The target is a DUF2949 domain-containing protein from Cyanophyceae, or possibly one domain of it. Its site is a largely helical surface bordered by loops, and the binder is a 74-residue miniprotein. All structures and binding outcomes here are computed predictions, and none comes from an experiment.

Target sequence: MTNNSNLNLFTTEGETMSPANYSKFIDFLQKDLSISAASIDVALRHREQDPGPLPMILWQYGLVTLDQLNQIYDWLESAVV

Starting binder: MSERARRKAFRMARDLYEYIKNPPVDISEDDVEDLKRLVLRLVDPDNKEDVKKVESLFDMAMKILREKKKAAAQ

The two are predicted to dock like this:
Amino acid sequence: MTNNSNLNLFTTEGETMSPANYSKFIDFLQKDLSISAASIDVALRHREQDPGPLPMILWQYGLVTLDQLNQIYDWLESAVV
Amino acid sequence: MSERARRKAFRMARDLYEYIKNPPVDISEDDVEDLKRLVLRLVDPDNKEDVKKVESLFDMAMKILREKKKAAAQ
């Protein structure tokens, strides 16, 4: 049994990101922030090579603005809803 | 004053610090300062301990960025 509790790229709030929560996050990016599937795919491919915090990767690749980054972190802190 | 806002602020600061340790794309100093400004707006200015912790994290991140630039310039 691998350490599945550490699957979460965002770490440490004590929750792992389930496949369902990951799907909701991608849906949030596409529908609420209007980020294209192509842009998300670019970020995910680079995350496979350099496993850093996904929101920072999105921001530094120019795929989200700072205001959108702020909204991403709001989503992450309210995910228990 | 919100515990959620405080958690958000520290999560953003820690994520930036982790990003800078191993950045797939180099981050500019202007972007670090922009994020710092945003994060500090989420922290209660009367809580000087939290302000100091956030500023320290961003200062440490800036030092790493400068060390990386120095190594690359050799």
């Amino acid at each position: 049994m691998t350490n599945n509790s550490n699957l979460n790229l965002f770490t440490t709030e004590g929750e792992t990101m389930s496949p369902a929560n990951y799907s909701k996050f991608i849906d949030f990016l596409q529908k609420d922030l209007s980020i294209s599937a192509a842009s998300i795919d670019v970020a995910l491919r680079h995350r496979e090579q350099d496993p850093g915090p996904l929101p920072m990767i999105l921001w530094q690749y120019g795929l989200v603005t700072l205001d959108q980054l702020n909204q991403i972190y709001d989503w992450l802190e309210s995910a228990v809803v | 004053m919100s515990e959620r806002a405080r958690r958000k602020a520290f999560r953003m600061a820690r994520d930036l610090y982790e990003y800078i340790k191993n950045p797939p794309v180099d981050i500019s100093e202007d972007d670090v300062e922009d994020l710092k400004r945003l994060v500090l707006r989420l922290v209660d200015p009367d809580n000087k301990e939290d302000v100091k912790k956030v500023e320290s994290l961003f200062d440490m991140a800036m030092k790493i960025l400068r060390e990386k630039k120095k190594a690359a310039a050799q």

The binder's first helix runs from the target's acidic D74 and E77, past Y73, to a nonpolar patch formed by P53, M56 and I57. A binder loop then passes target Q60 and Y61, and the second helix lies against target W59, L66 and N70. Each step alters the working design, meaning the best so far, and is compared with it.

Binder D15, in the first helix, rests against target P53, M56 and Y73 and hydrogen-bonds to that tyrosine. What does D15V do?

It is predicted to weaken binding, so D15 stays. Valine still touches target Y73, but its side chain cannot form a hydrogen bond and no longer reaches P53 or M56. These losses probably outweigh any benefit of a more hydrophobic residue.

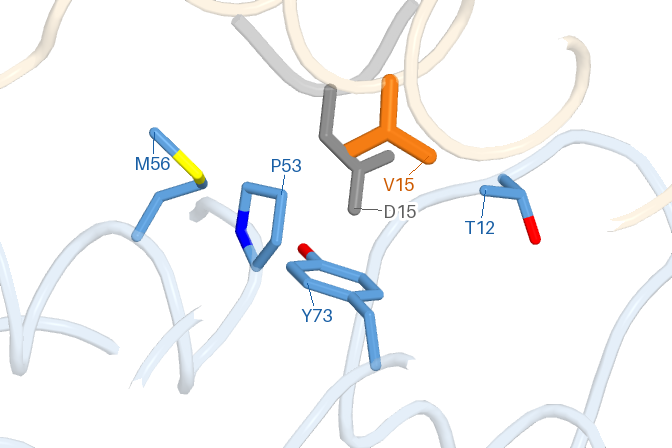
D15V beside target T12, P53, M56 and Y73, with the old side chain in gray, the new one in orange and target residues in blue. Dashes in these pictures mark polar contacts in a single prediction; the text counts only contacts that most of the models share.

In the same helix, binder M12 touches target Y73, while binder Y19 lies across target M56, I57 and Q60. How does M12V/Y19F fare?

Predicted binding is about the same, and the pair is set aside. V12 still meets target Y73, and F19 keeps the tyrosine's partners and adds P53, although the binder loop loses touch with target Y61. The smaller side chains seem to preserve enough packing.

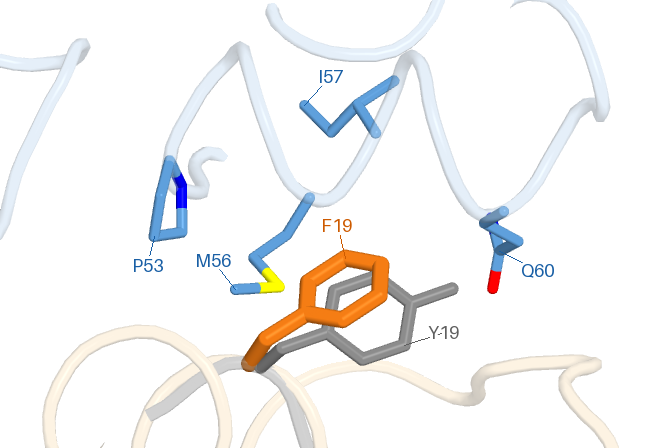
Y19F among target P53, M56, I57 and Q60.

The binder's loop residue P24 leans on target Y61. What follows from P24H?

This replacement is predicted to boost binding and enters the working design. Histidine sits against target D50 instead and hydrogen-bonds to it, which a proline side chain cannot do. Binder Y19 also gains a hydrogen bond to target Q60, and binder N22 one to the backbone of target P51, while binder D31 loses its bond to Q60. The gain plausibly comes from this new anchoring in and around the loop.

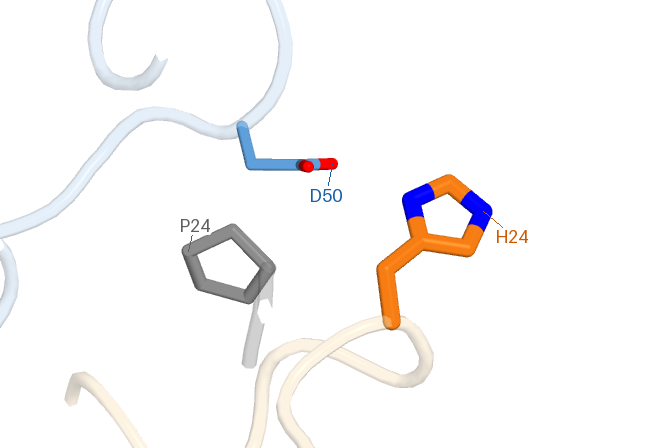
P24H next to target D50, with the old binder laid onto the new pose.

Binder H24 now bonds to target D50, and binder D15 still bonds to target Y73. What is the effect of D15E/H24S?

Expected affinity hardly moves, so neither replacement is kept. Serine also hydrogen-bonds to target D50. Glutamate retains the aspartate's packing and its bond to Y73, though it comes near the like charge of the target's own E15. Preserving the hydrogen bonds may be enough, or opposing effects may cancel.

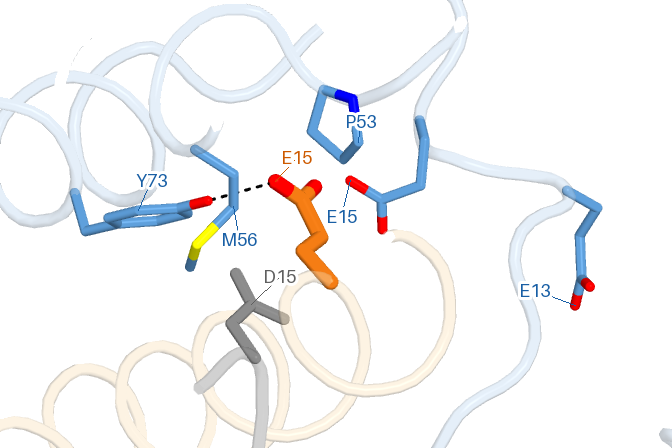
Binder replacement D15E with the target's E13, E15, P53, M56 and Y73.

In the second helix, binder D31 lies against target W59. Does D31Q make a difference?

It is computed to be neutral, and D31 remains. Glutamine meets W59 too, suggesting that this contact needs no negative charge. New contacts between the first helix and target T11 and T12 bring no evident benefit.

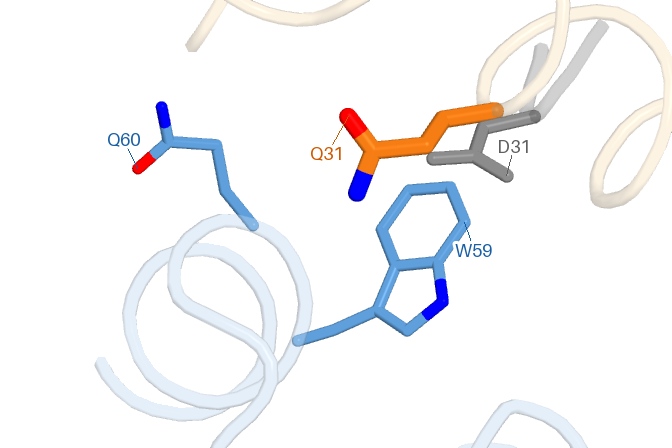
D31Q beside target W59 and Q60.

Binder E18, in the first helix, has no stable partner on the target in the working design. What happens with E18N?

Binding is predicted to stay level, and the replacement is dropped. Asparagine finds no lasting partner either, which probably explains the indifference.

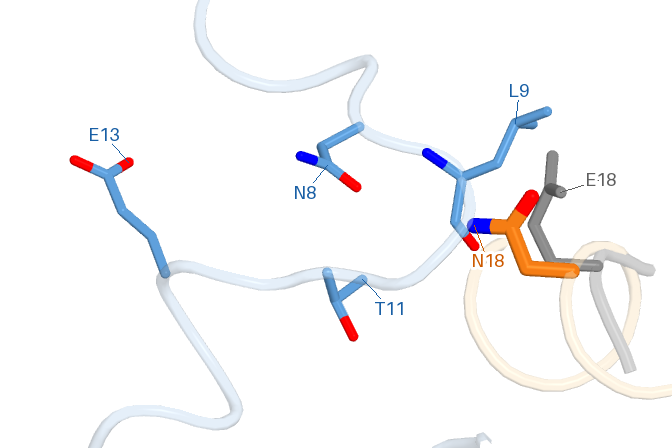
E18N with target N8, L9, T11 and E13.

Binder M12 contacts target Y73, and L38 in the binder's second helix sits against target L66 and N70. How does M12I/L38Y compare?

The pair is expected to reduce affinity and is discarded. I12 keeps the Y73 contact, but Y38 touches only L66, and binder K8 loses its packing against target N70 and its hydrogen bond to that residue's backbone. A bulky ring might disturb the fit around N70, although the branched isoleucine could also be responsible.

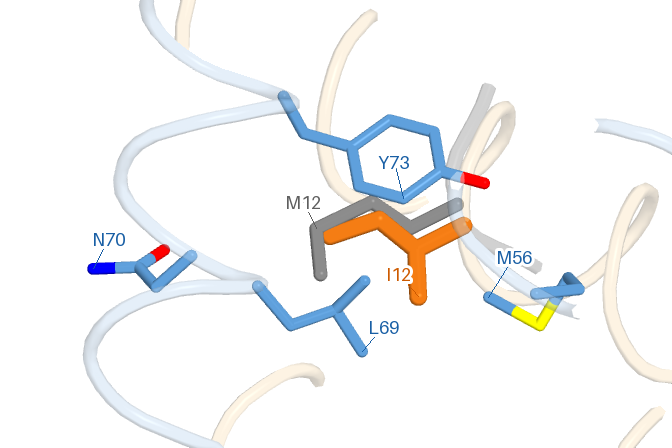
M12I among target M56, L69, N70 and Y73.

With binder D15 against target P53, M56 and Y73, and binder L38 against target L66 and N70, what comes of D15Y/L38N?

The combination is predicted to diminish binding sharply, so the working design stands. Y15 touches target P53 and Y73 but loses M56 and the hydrogen bond to Y73. N38 stays against L66 and bonds to target N70, while binder K8 loses a bond to N70. The losses at position 15 echo D15V, but a polar group beside the nonpolar L66 may add to the cost.

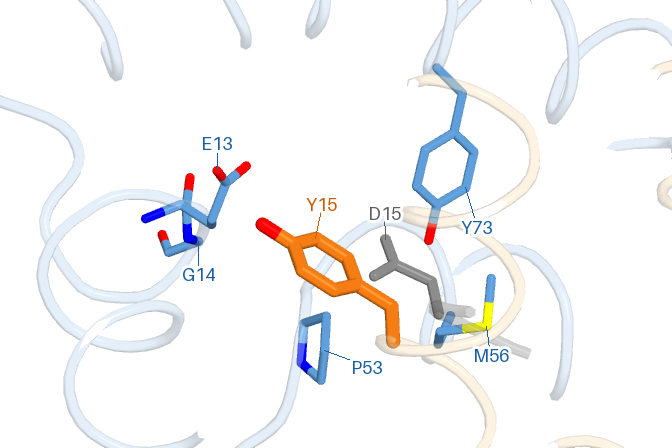
D15Y with target E13, G14, P53, M56 and Y73.

Binder L35, in the second helix, rests on target W59. What does L35K bring?

It is computed to be strongly unfavorable, and leucine is retained. Lysine reaches target M56 and L69 as well as W59, but these are all hydrophobic neighbors. The likely penalty is that its charge is drawn away from water with no acidic partner to compensate.

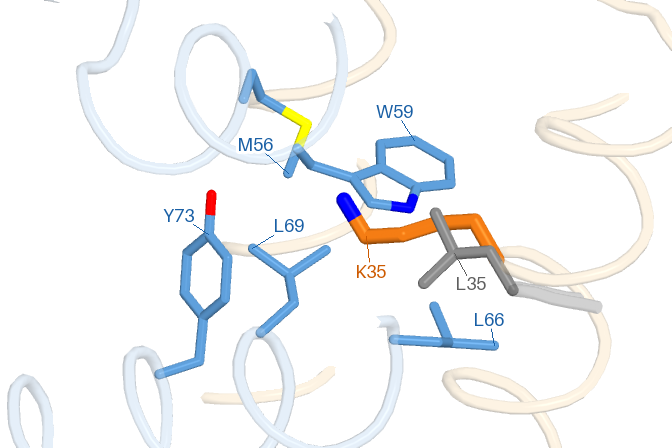
L35K among target M56, W59, L66, L69 and Y73.

Binder Y19 covers target P53, M56, I57 and Q60 and hydrogen-bonds to Q60. How does Y19W perform?

No clear change in affinity is expected, and Y19 stays. Tryptophan keeps those interactions and extends to target D50 and G52. However, the hydrogen bonds from binder N22 to the backbone of target P51, and from the backbone of binder D26 to target Q60, disappear. Wider coverage here apparently offers no net advantage.

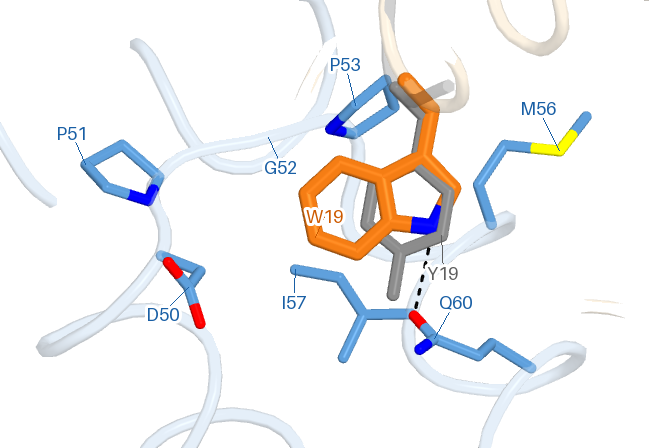
Y19W with target D50, G52, P53, M56, I57 and Q60.

Binder D15 combines packing against target P53, M56 and Y73 with a hydrogen bond to Y73. What about D15L?

Leucine is predicted to diminish binding and is not adopted. It touches target T11, P53 and Y73 but gives up M56 and the hydrogen bond, and binder K8 loses part of its hold on target N70. Since leucine is close to aspartate in shape, this result and D15V together suggest that the polar tip matters.

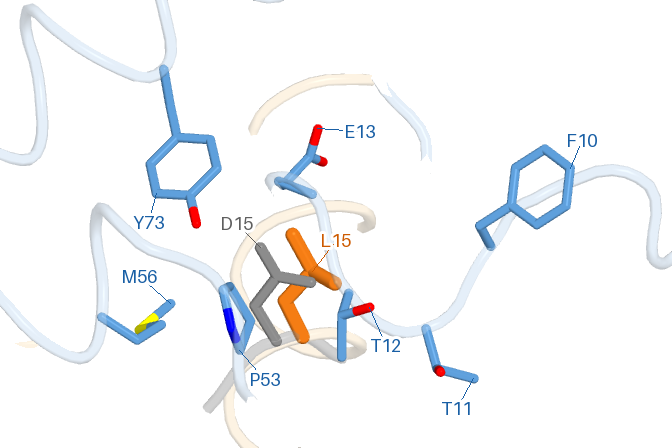
D15L near target T11, P53, M56 and Y73.

Early in the first helix, binder R7 forms a salt bridge with target E77. How does the design respond to R7K?

Computed binding is essentially unchanged, and R7 is kept. Lysine only grazes E77, so this salt bridge seems dispensable, perhaps because binder R11 also pairs with that glutamate.

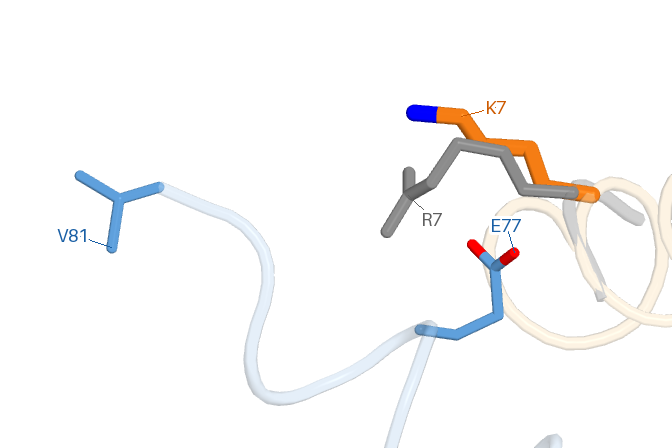
R7K beside target E77 and V81.

Binder D15 and Y19 both touch target P53 and M56, and they hydrogen-bond to target Y73 and Q60, respectively. What results from D15E/Y19H?

Together they are expected to enhance affinity, and both join the working design. Binder E15 keeps the aspartate's interactions despite lying near the target's E15. H19 lies against target P53, M56 and I57 and still bonds to Q60, while binder L35 gains contact with target L66. The loop hydrogen bonds made by binder N22 and D26 are lost, so the contacts do not clearly explain the gain. Neither replacement is tested alone, and the credit belongs to the pair.

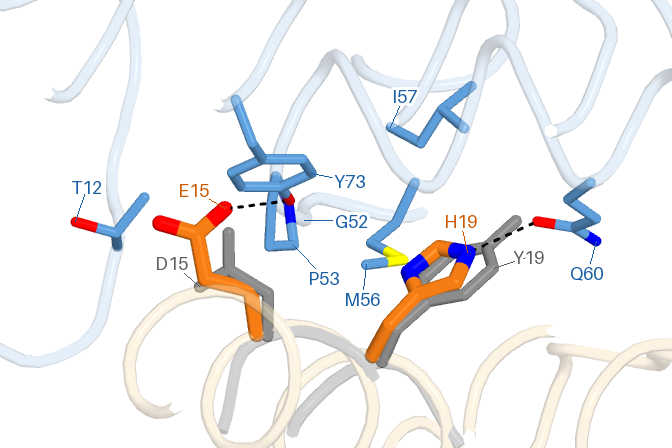
D15E/Y19H among target P53, M56, I57, Q60 and Y73.

Binder E15 now bonds to target Y73 near the target's E15, while D34 in the binder's second helix only brushes target L66. What does E15Q/D34G change?

Very little changes in predicted binding, and the pair is left out. Glutamine keeps the packing and the Y73 hydrogen bond without the like-charge pairing, and G34 remains marginal to L66. Position 15 therefore appears to need hydrogen bonding more than it needs a charge.

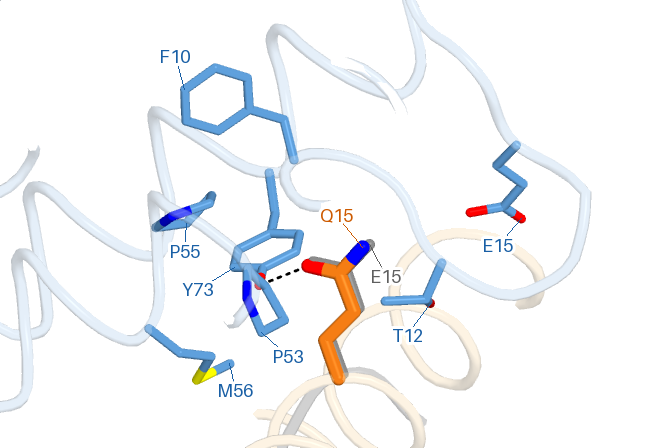
Binder replacement E15Q with the target's E15, P53, M56 and Y73.

Binder E18 makes only glancing contact with target P53, as binder D34 does with target L66. Where does E18L/D34N lead?

It leaves expected affinity much as it is, so both acidic residues stay. L18 finds no stable contact and N34 still only skims L66. Both positions seem too peripheral for these replacements to matter.

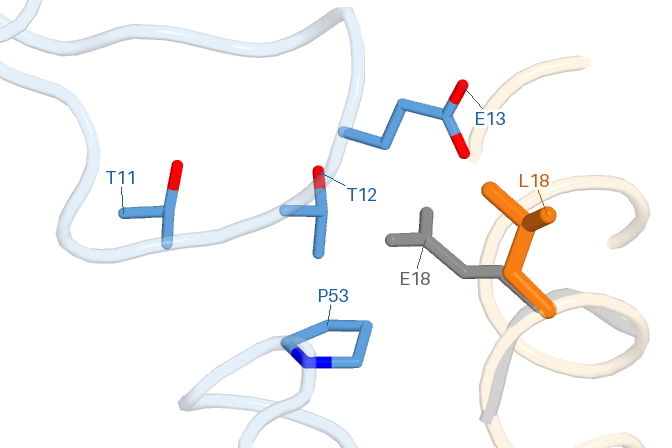
E18L near target T11, T12, E13 and P53.

In the first helix, binder K8 lies along target N70, Y73, D74 and E77, hydrogen-bonding to N70 and forming a salt bridge with D74. What is the outcome of K8A?

The replacement is computed to be roughly neutral and is not carried forward. Alanine touches only Y73, but binder R4 takes up a salt bridge with target D74, and binder R7 settles against E77. Neighboring arginines may thus cover for the lysine. This also cautions against blaming the earlier setbacks on lost K8 contacts.

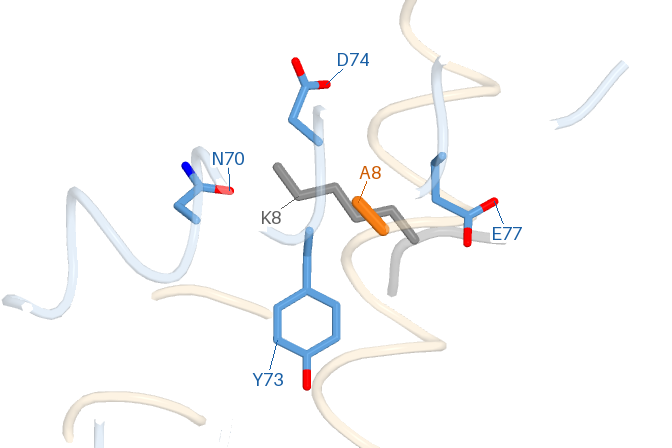
K8A facing target N70, Y73, D74 and E77.

In the binder's loop, N22 lightly touches target D50 and P51, and H24 hydrogen-bonds to D50. How does N22H/H24K turn out?

Binding is predicted to weaken, and the loop stays as it is. K24 touches D50 without a hydrogen bond or salt bridge, while H22 now lies against D50 and bonds to it. A bond from position 22 may be a poor substitute for one from position 24, though the effects of the two replacements cannot be separated.

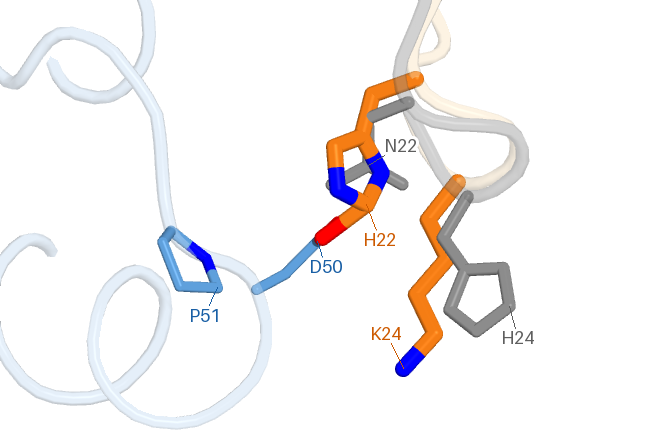
N22H/H24K beside target D50 and P51.

Binder F10 belongs to the first helix but makes no sustained contact with the target. Does F10L matter?

Affinity is expected to hold steady, and F10 is retained. Leucine does not engage the target either, so the interface probably has little to gain or lose.

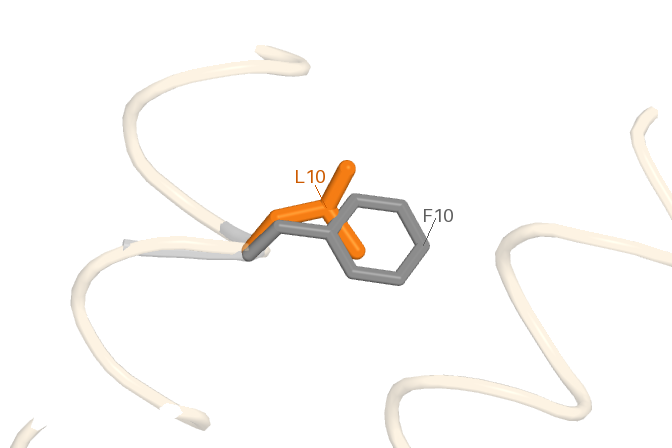
F10L, with no target residue close enough to be drawn.

Binder A5, near the start of that helix, also lacks a regular target partner. What does A5S do?

It has no appreciable effect on predicted binding, and A5 stays. The added hydroxyl finds no stable contact on the target, which is consistent with that result.

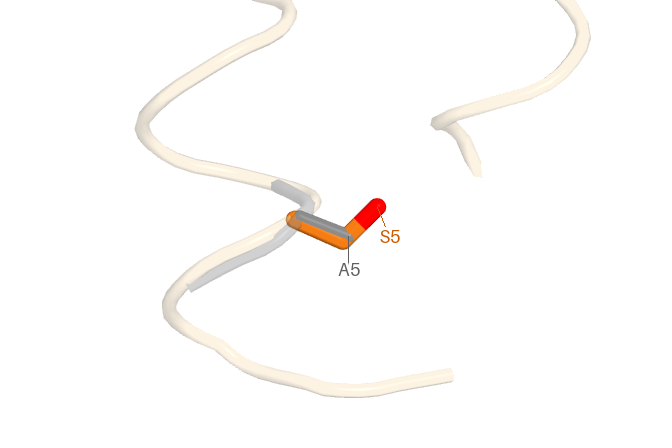
A5S, with no target residue near enough to show.

The best design overall carries D15E/Y19H/P24H, a combination predicted to strengthen binding greatly relative to the start, and its interface is modelled with confidence.

Final binder: MSERARRKAFRMARELYEHIKNPHVDISEDDVEDLKRLVLRLVDPDNKEDVKKVESLFDMAMKILREKKKAAAQ

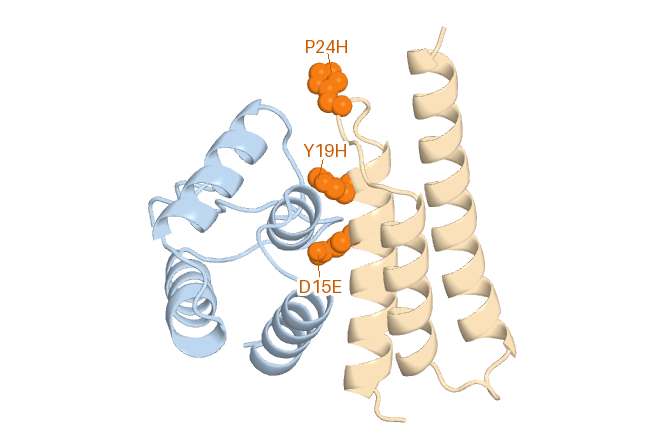
The whole final complex, with the target in pale blue, the binder in pale orange and the side chains that differ from the start as orange spheres.

For this target, the predictions favor well-placed hydrogen bonds set within nonpolar packing. Binder position 15 does best with a polar side chain that bonds to target Y73 while lying against P53 and M56, as aspartate, glutamate and glutamine all do. Position 19 suits an aromatic ring over target P53, M56 and I57, with histidine alongside binder E15 the best combination tried. Position 24 favors a hydrogen-bond donor for target D50, such as histidine or possibly serine.

In the binder's second helix, the predictions favor keeping leucine at positions 35 and 38, against target W59 and L66. Basic residues early in the first helix complement target D74 and E77, although the salt bridges of binder R7 and K8 each appear dispensable. The replacements tried at binder positions 5, 10, 18, 31 and 34 make little computed difference.

The clearest things to avoid are a charged residue such as lysine at binder position 35 and a purely hydrophobic one at position 15. The predictions also disfavor M12I/L38Y, N22H/H24K and especially D15Y/L38N, though those warnings apply to each pair as a whole.